# Reshaping a nanobody against a winged helix-turn-helix protein

The target is a winged helix-turn-helix domain-containing protein from Nitrososphaerota incertae sedis.

Target sequence: MVDKETERRIIQIIKEYNTTSNGITKTEVARIFAERWSTSYTTIWDYIFDLIEIGKIELRKTKKKQSRLFLPE

Starting nanobody, numbered sequentially along the chain: QVKLEESGGGLVQAGGSLRLSCAASGRTDSIIMMGWFRQTPGKERELVAAIDLIDGDIHYADSVKGRFTISRDNAKSTVYLQMNSLKPEDTAVYYCAAYLDSDKKLYWGPGTQVTVSS

Backbone model:
Amino acid sequence: MVDKETERRIIQIIKEYNTTSNGITKTEVARIFAERWSTSYTTIWDYIFDLIEIGKIELRKTKKKQSRLFLPE
Amino acid sequence: QVKLEESGGGLVQAGGSLRLSCAASGRTDSIIMMGWFRQTPGKERELVAAIDLIDGDIHYADSVKGRFTISRDNAKSTVYLQMNSLKPEDTAVYYCAAYLDSDKKLYWGPGTQVTVSS
Repeated sequence: MVDKETERRIIQIIKEYNTTSNGITKTEVARIFAERWSTSYTTIWDYIFDLIEIGKIELRKTKKKQSRLFLPE
Repeated sequence: QVKLEESGGGLVQAGGSLRLSCAASGRTDSIIMMGWFRQTPGKERELVAAIDLIDGDIHYADSVKGRFTISRDNAKSTVYLQMNSLKPEDTAVYYCAAYLDSDKKLYWGPGTQVTVSS
């Protein structure tokens, strides 16, 4: 359901924010992706859910009660 | 084990309304996000609406924004999809999904059919 180029782009964004240790929200990934590649917001949300479903990215509840995207260990 | 059961689907005339419910049972303390997806035969499943139960974020697909509203029960194990101004193109099987933090997996209900006649 998600092509390899799109997967790579989303993973790149998440990886950039994982190095800051706080992760990134689903909304902010979609916003950054849309800005960088002029893609519809809704399509990017579909890709995020597809990648979550197949285990390529994951949501975690942070200590500050936030929902953030991370790359699996 | 977590179990999701959708209800509220059916046949409705264009312009009408339906309210879908998704009741979650088992491991509900681990659910951090719930959503509604839909699928027509021969097409890929598409996101309709999602609600993050931790931070309250809500997302709608552009095709339903302004017509559909996702909400949750204060008891926290049920989500709803209020569907107004229904169109024939909204005809699909609607699936509830829940993402569990404990095992990092998305779980799906069996789906409920919504049919909008012109």

Every structure and outcome here is a computed prediction, and none comes from measurement.

## Mutant 1

What happens when the binder takes D52P in CDR2 and D101F in CDR3?

Result: Predicted affinity decreases sharply, and no reliable complex emerges. Binder Asp52 starts with a salt bridge to target Lys26 and a hydrogen bond to Ser67, and a proline side chain can supply neither. Binder Asp101 only grazes the target, so Asp52 seems the greater loss, though the swaps are not separated.

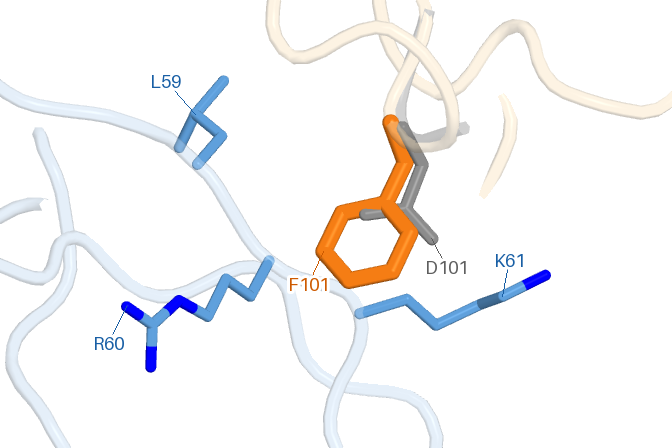
D101F overlaid on the earlier pose, with the old side chain gray, the new one orange, and target Leu59, Arg60 and Lys61 blue. In every panel, a dashed line is a polar contact in that particular model; the description keeps to bonds found in a majority of the models.

## Mutant 2

How do D52K and D101S fare at the same positions?

Result: Compared with the starting design, predicted affinity decreases steeply. The binder cannot be placed with certainty. Lysine puts a positive charge where Asp52 paired with target Lys26, plausibly turning attraction into repulsion.

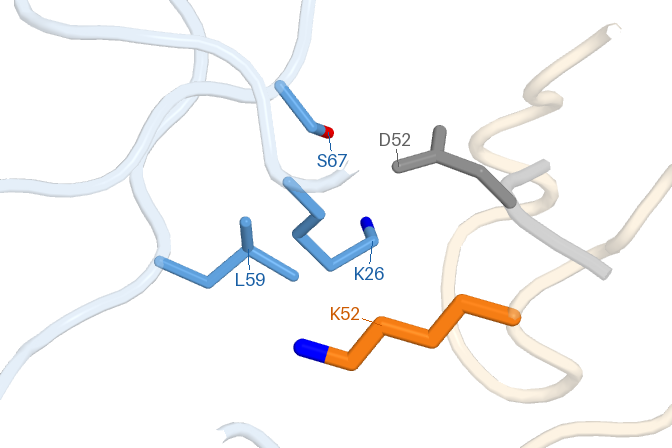
D52K with target Lys26, Leu59 and Ser67.

## Mutant 3

What about one swap per loop: M33L in CDR1, I54V in CDR2 and D101A in CDR3?

Result: Predicted affinity increases, making this the best design so far. Binder Leu33 keeps methionine's hydrophobic contacts with target Phe49 and Leu59, though here it loses Lys26. The smaller Val54 still rests against target Lys61, Lys65 and Gln66, and adds Ser67. Ala101 sheds a charge and just brushes target Leu59.

Elsewhere, packing grows around target Lys26, Trp45 and Asp46, while binder Arg45 loses its salt bridge to target Asp50. A closer overall fit may explain the gain, and all three swaps carry forward.

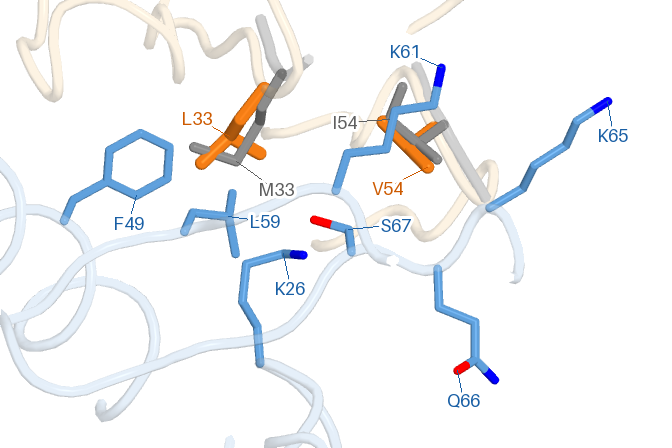
I54V and M33L with target residues including Phe49, Leu59, Lys61 and Ser67.

## Mutant 4

What follows from A50E in CDR2 and L106S in CDR3?

Result: There is a large decrease in predicted affinity, with no dependable binding arrangement. Binder Ala50 had fitted against target Trp45 and Phe49, and binder Leu106 against Phe49 and Glu53. Glutamate probably crowds a charge against these aromatic rings, while serine offers them little hydrophobic cover.

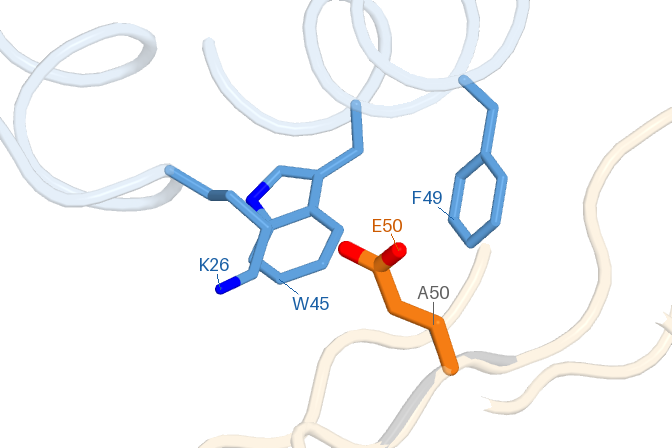
A50E overlaid on the earlier pose, with target Lys26, Trp45 and Phe49.

## Mutant 5

How does the binder respond to I32W in CDR1 and D57K in CDR2?

Result: Its predicted affinity decreases greatly. Trp32 retains isoleucine's contacts with target Leu59 and Arg60 and also reaches Lys61. Lys57, however, gives up aspartate's hydrogen bond to target Thr27 and its packing against Trp45. Repulsion from nearby target Lys26 may contribute.

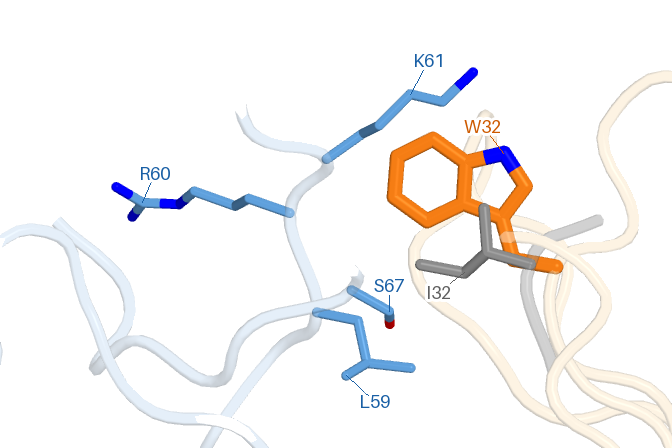
I32W with target Leu59, Arg60, Lys61 and Ser67.

## Mutant 6

What do A50I and V54N in CDR2 do alongside Y99E in CDR3?

Result: Together they decrease predicted affinity sharply, leaving the binder's placement unresolved. Binder Tyr99 had lain against target Ile52 and Leu59 and hydrogen-bonded to the Leu59 backbone. Glutamate seems poorly suited to that hydrophobic patch, although added bulk at binder position 50 or polarity at 54 could also hurt.

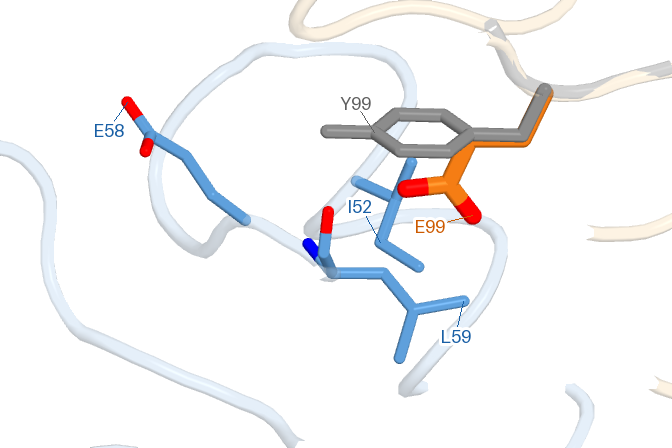
Y99E overlaid on the earlier pose, with target Ile52, Glu58 and Leu59.

## Mutant 7

What if I32W is paired with D57S?

Result: Predicted affinity decreases, though less than in mutant 5. Trp32 makes the same contacts as it did there, Ser57 only skims target Lys26 and Trp45, and binder Val54 loses target Gln66. The two mutants differ only at position 57, so serine is better tolerated than lysine, consistent with charge repulsion. Tryptophan's own effect remains unclear.

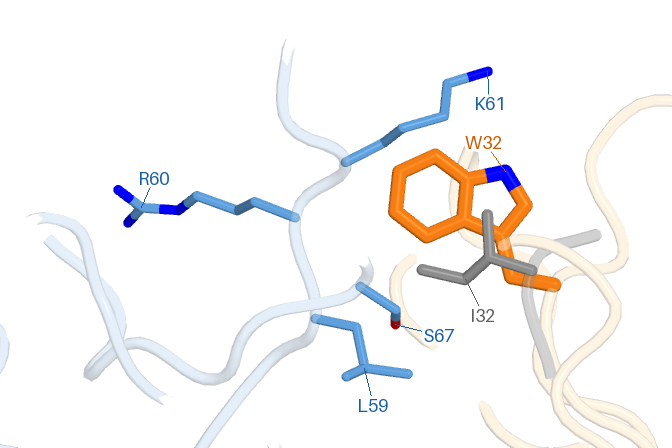
I32W beside target Leu59, Arg60, Lys61 and Ser67.

## Mutant 8

Where do M34V in CDR1 and K105I in CDR3 lead?

Result: They bring an increase in predicted affinity, and both join the best design so far. Neither original residue holds a lasting contact with the target. Afterward, Val34 merely grazes target Phe49 and Ile105 still has no stable partner, so the contacts do not explain the gain.

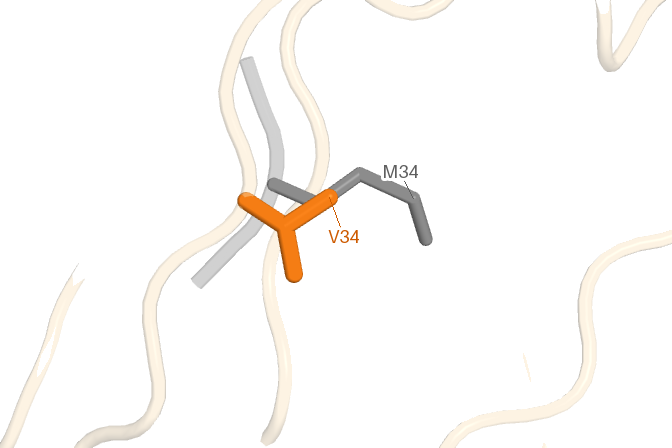
M34V, with no target residue near enough to show.

## Mutant 9

What comes of combining L33M and V54I with L106M?

Result: Predicted affinity decreases. Binder Met33 and Ile54 restore the starting residues and their contacts, but the extra packing around target Lys26, Trp45 and Asp46 from mutant 3 disappears. Met106 keeps target Phe49 while losing Glu53. This fits a preference for Leu33 and Val54, though L106M may share the cost.

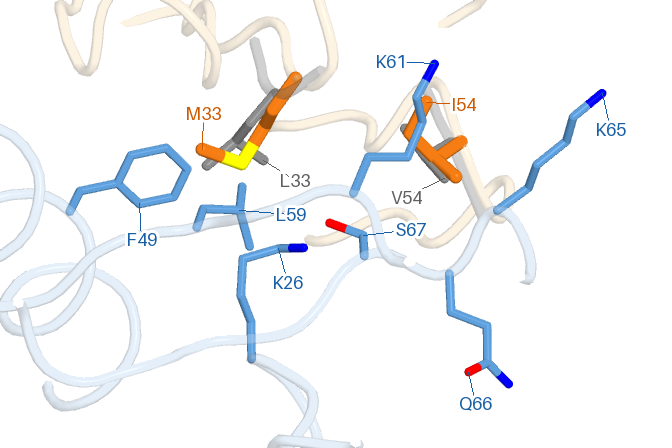
V54I and L33M with target residues including Lys26, Phe49, Leu59 and Lys61.

## Mutant 10

What is the effect of L33R with Y99F?

Result: A steep decrease in predicted affinity follows, and the modelled complex is unreliable. Binder Leu33 had been touching target Lys26, Phe49 and Leu59, a positive and hydrophobic setting that probably disfavors arginine. Phenylalanine keeps Tyr99's ring but lacks its hydrogen-bonding hydroxyl. Either swap could be responsible.

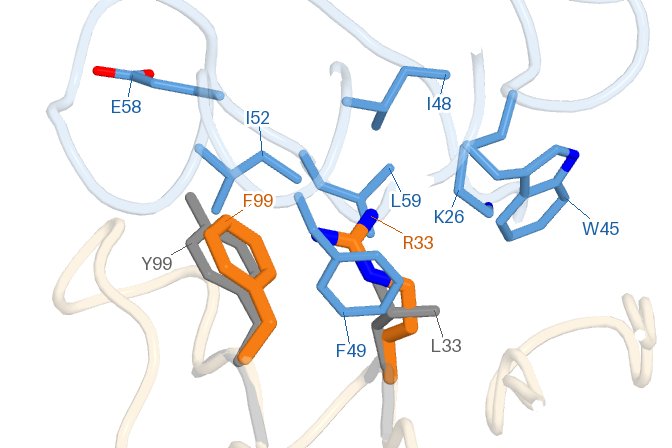
L33R and Y99F overlaid on the earlier pose, with target residues including Lys26, Phe49, Ile52 and Leu59.

## Mutant 11

How about G35L in CDR1 with D57E in CDR2?

Result: Predicted affinity is essentially unchanged, and neither swap is kept. Leu35 presses against target Phe49, which glycine hardly reached. Glu57 preserves aspartate's contacts and adds a salt bridge to target Lys26. Meanwhile, binder Phe37 loses target Phe49 and binder Leu47 loses target Trp45, so gains in the loops may be offset in the framework.

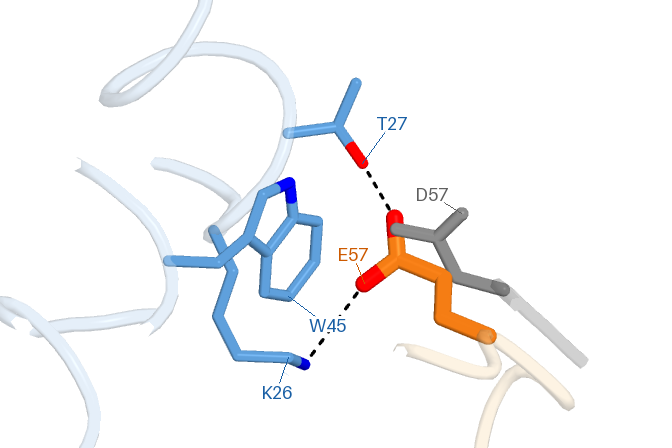
D57E with target Lys26, Thr27 and Trp45.

## Mutant 12

What happens with V34K and G35M in CDR1, plus Y99A?

Result: Predicted affinity decreases heavily, and no convincing pose is found. Alanine is too short to replace Tyr99's ring against target Ile52 and Leu59. The other swaps put long side chains where the binder had only skimmed target Phe49, and might also disturb the nanobody's own packing.

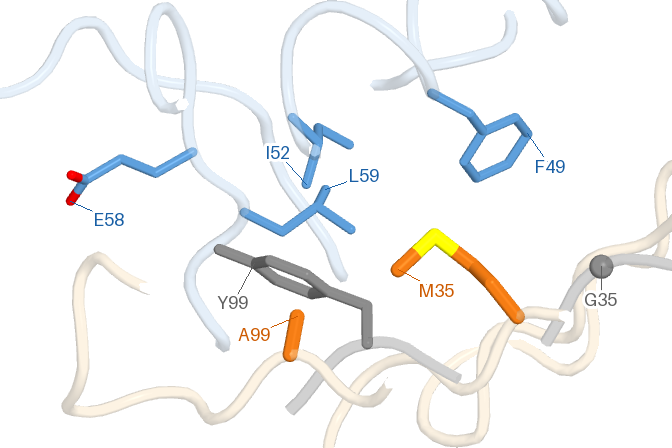
Y99A and G35M with target Phe49, Ile52, Glu58 and Leu59.

## Mutant 13

And what of G35R with Y99S?

Result: The decrease in predicted affinity is large. Arg35 lies against target Phe49 and hydrogen-bonds to its backbone, but Ser99 keeps none of tyrosine's contacts. Binder Phe37 also loses target Phe49, and binder Arg45 loses its salt bridge to target Glu53. The new contacts apparently cannot make up for these losses.

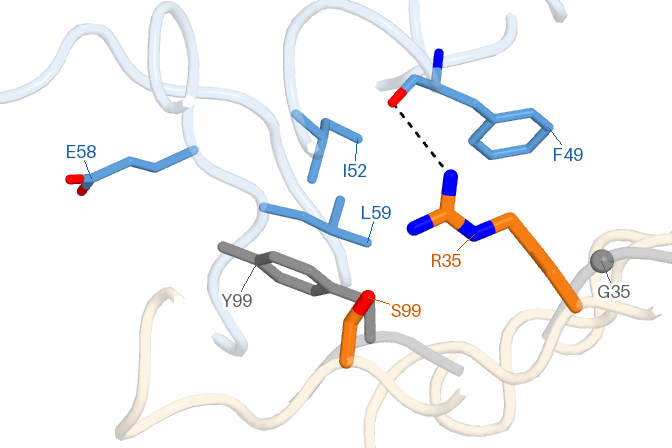
Y99S and G35R with target Phe49, Ile52, Glu58 and Leu59.

## Mutant 14

How does a mutant carrying D57G, Y99D and L106M compare?

Result: It shows a sharp decrease in predicted affinity and has no trustworthy pose. Aspartate puts a short, charged side chain where Tyr99 covered target Ile52 and Leu59, making it a likely cause. The other swaps may contribute, since binder Asp57 had engaged target Thr27 and Trp45, and binder Leu106 had engaged Phe49 and Glu53.

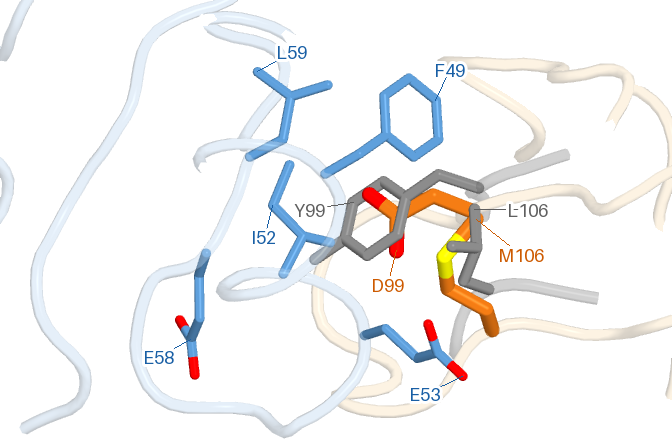
L106M and Y99D with target residues including Phe49, Ile52, Glu53 and Leu59.

## Mutant 15

What do L33Y in CDR1 and D55P in CDR2 bring?

Result: Predicted affinity decreases greatly, with the binding geometry left uncertain. Tyrosine may be too large for Leu33's place among target Lys26, Phe49 and Leu59. Binder Asp55 had only light contact with target Lys26 and Ser67, but proline restricts the backbone and could distort the loop.

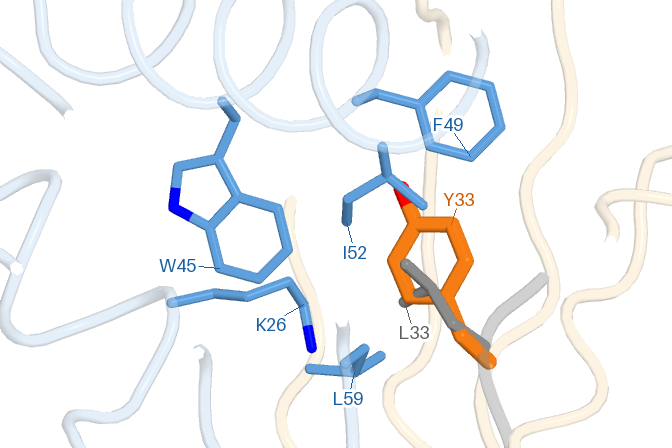
L33Y with target Lys26, Trp45, Phe49, Ile52 and Leu59.

## Mutant 16

What if CDR2 takes both D55T and D57G?

Result: Predicted affinity increases, and this becomes the best design so far. Thr55 settles against target Gln66, a contact aspartate lacked. Gly57 gives up the hydrogen bond to target Thr27 and only brushes Trp45, so that bond is dispensable here. The new packing or a more adaptable loop may help, but neither swap can be credited alone.

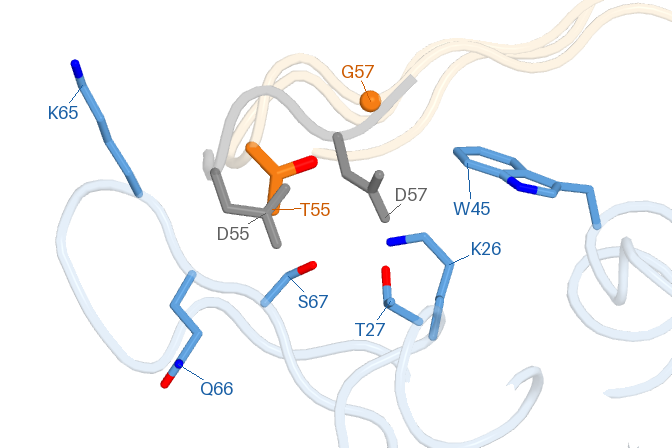
D55T and D57G with target residues including Thr27, Trp45 and Gln66.

## Mutant 17

How do Y99W and A101V fare in CDR3?

Result: This pair decreases predicted affinity sharply. Trp99 keeps the packing against target Ile52 and Leu59 and the backbone hydrogen bond, and adds target Glu58. Val101 lightly touches target Leu59, Arg60 and Lys61, where alanine grazed only Leu59. These contacts do not account for the loss, though the extra bulk might strain the loop.

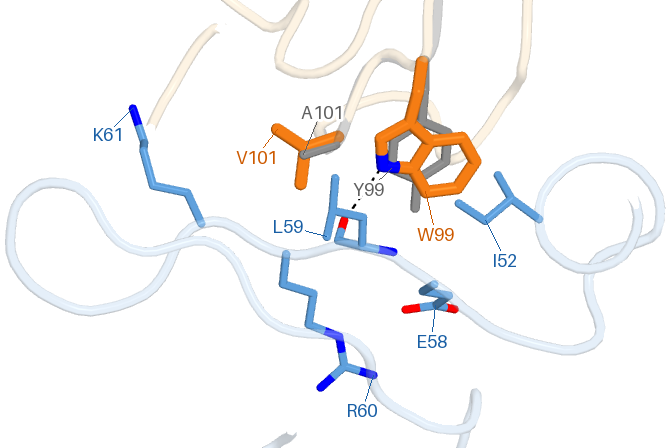
Y99W and A101V with target Ile52, Glu58, Leu59, Arg60 and Lys61.

## The best design overall

Mutant 16 is the best design, with a large increase in predicted affinity over the start. It carries M33L, M34V, I54V, D55T, D57G, D101A and K105I, and its interface is modelled with confidence.

Final sequence: QVKLEESGGGLVQAGGSLRLSCAASGRTDSIILVGWFRQTPGKERELVAAIDLVTGGIHYADSVKGRFTISRDNAKSTVYLQMNSLKPEDTAVYYCAAYLASDKILYWGPGTQVTVSS

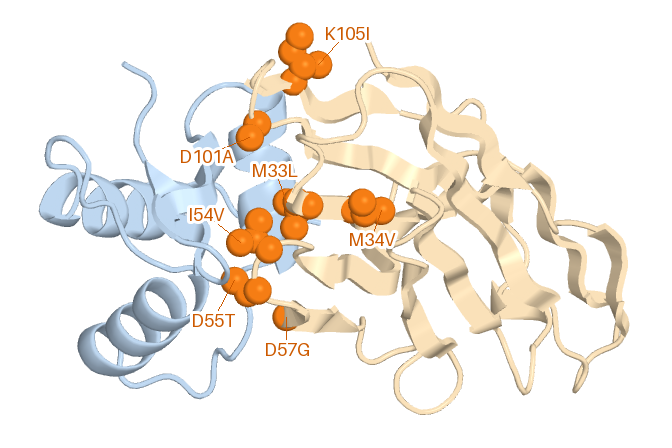
The final complex, with the target pale blue, the binder pale orange and side chains that differ from the start as orange spheres.

## What does this target want from a binder?

The predictions favor hydrophobic cover for target Trp45, Phe49, Ile52 and Leu59. Binder Leu33, Ala50, Tyr99 and Leu106 provide it, supported by framework Phe37 and Leu47. Tyrosine is the safest choice at 99, where it combines ring packing with a hydrogen bond to the target backbone. Every mutant replacing it has much lower predicted affinity, although each carries other swaps too.

In CDR2, the predictions favor an aspartate at 52 to meet target Lys26 and Ser67, a compact valine at 54 against target Lys61 and Lys65 through Ser67, and the uncharged pair Thr55 and Gly57. Binder Val34, Ala101 and Ile105 accompany gains despite little or no target contact.

The predictions argue against charged or bulky residues at binder positions 33 and 50, lysine at 52 or 57 near target Lys26, and proline at 52 or 55, though these warnings rest on combined swaps. Added contacts alone are a poor guide, since larger side chains repeatedly reach more of this target without increasing predicted affinity.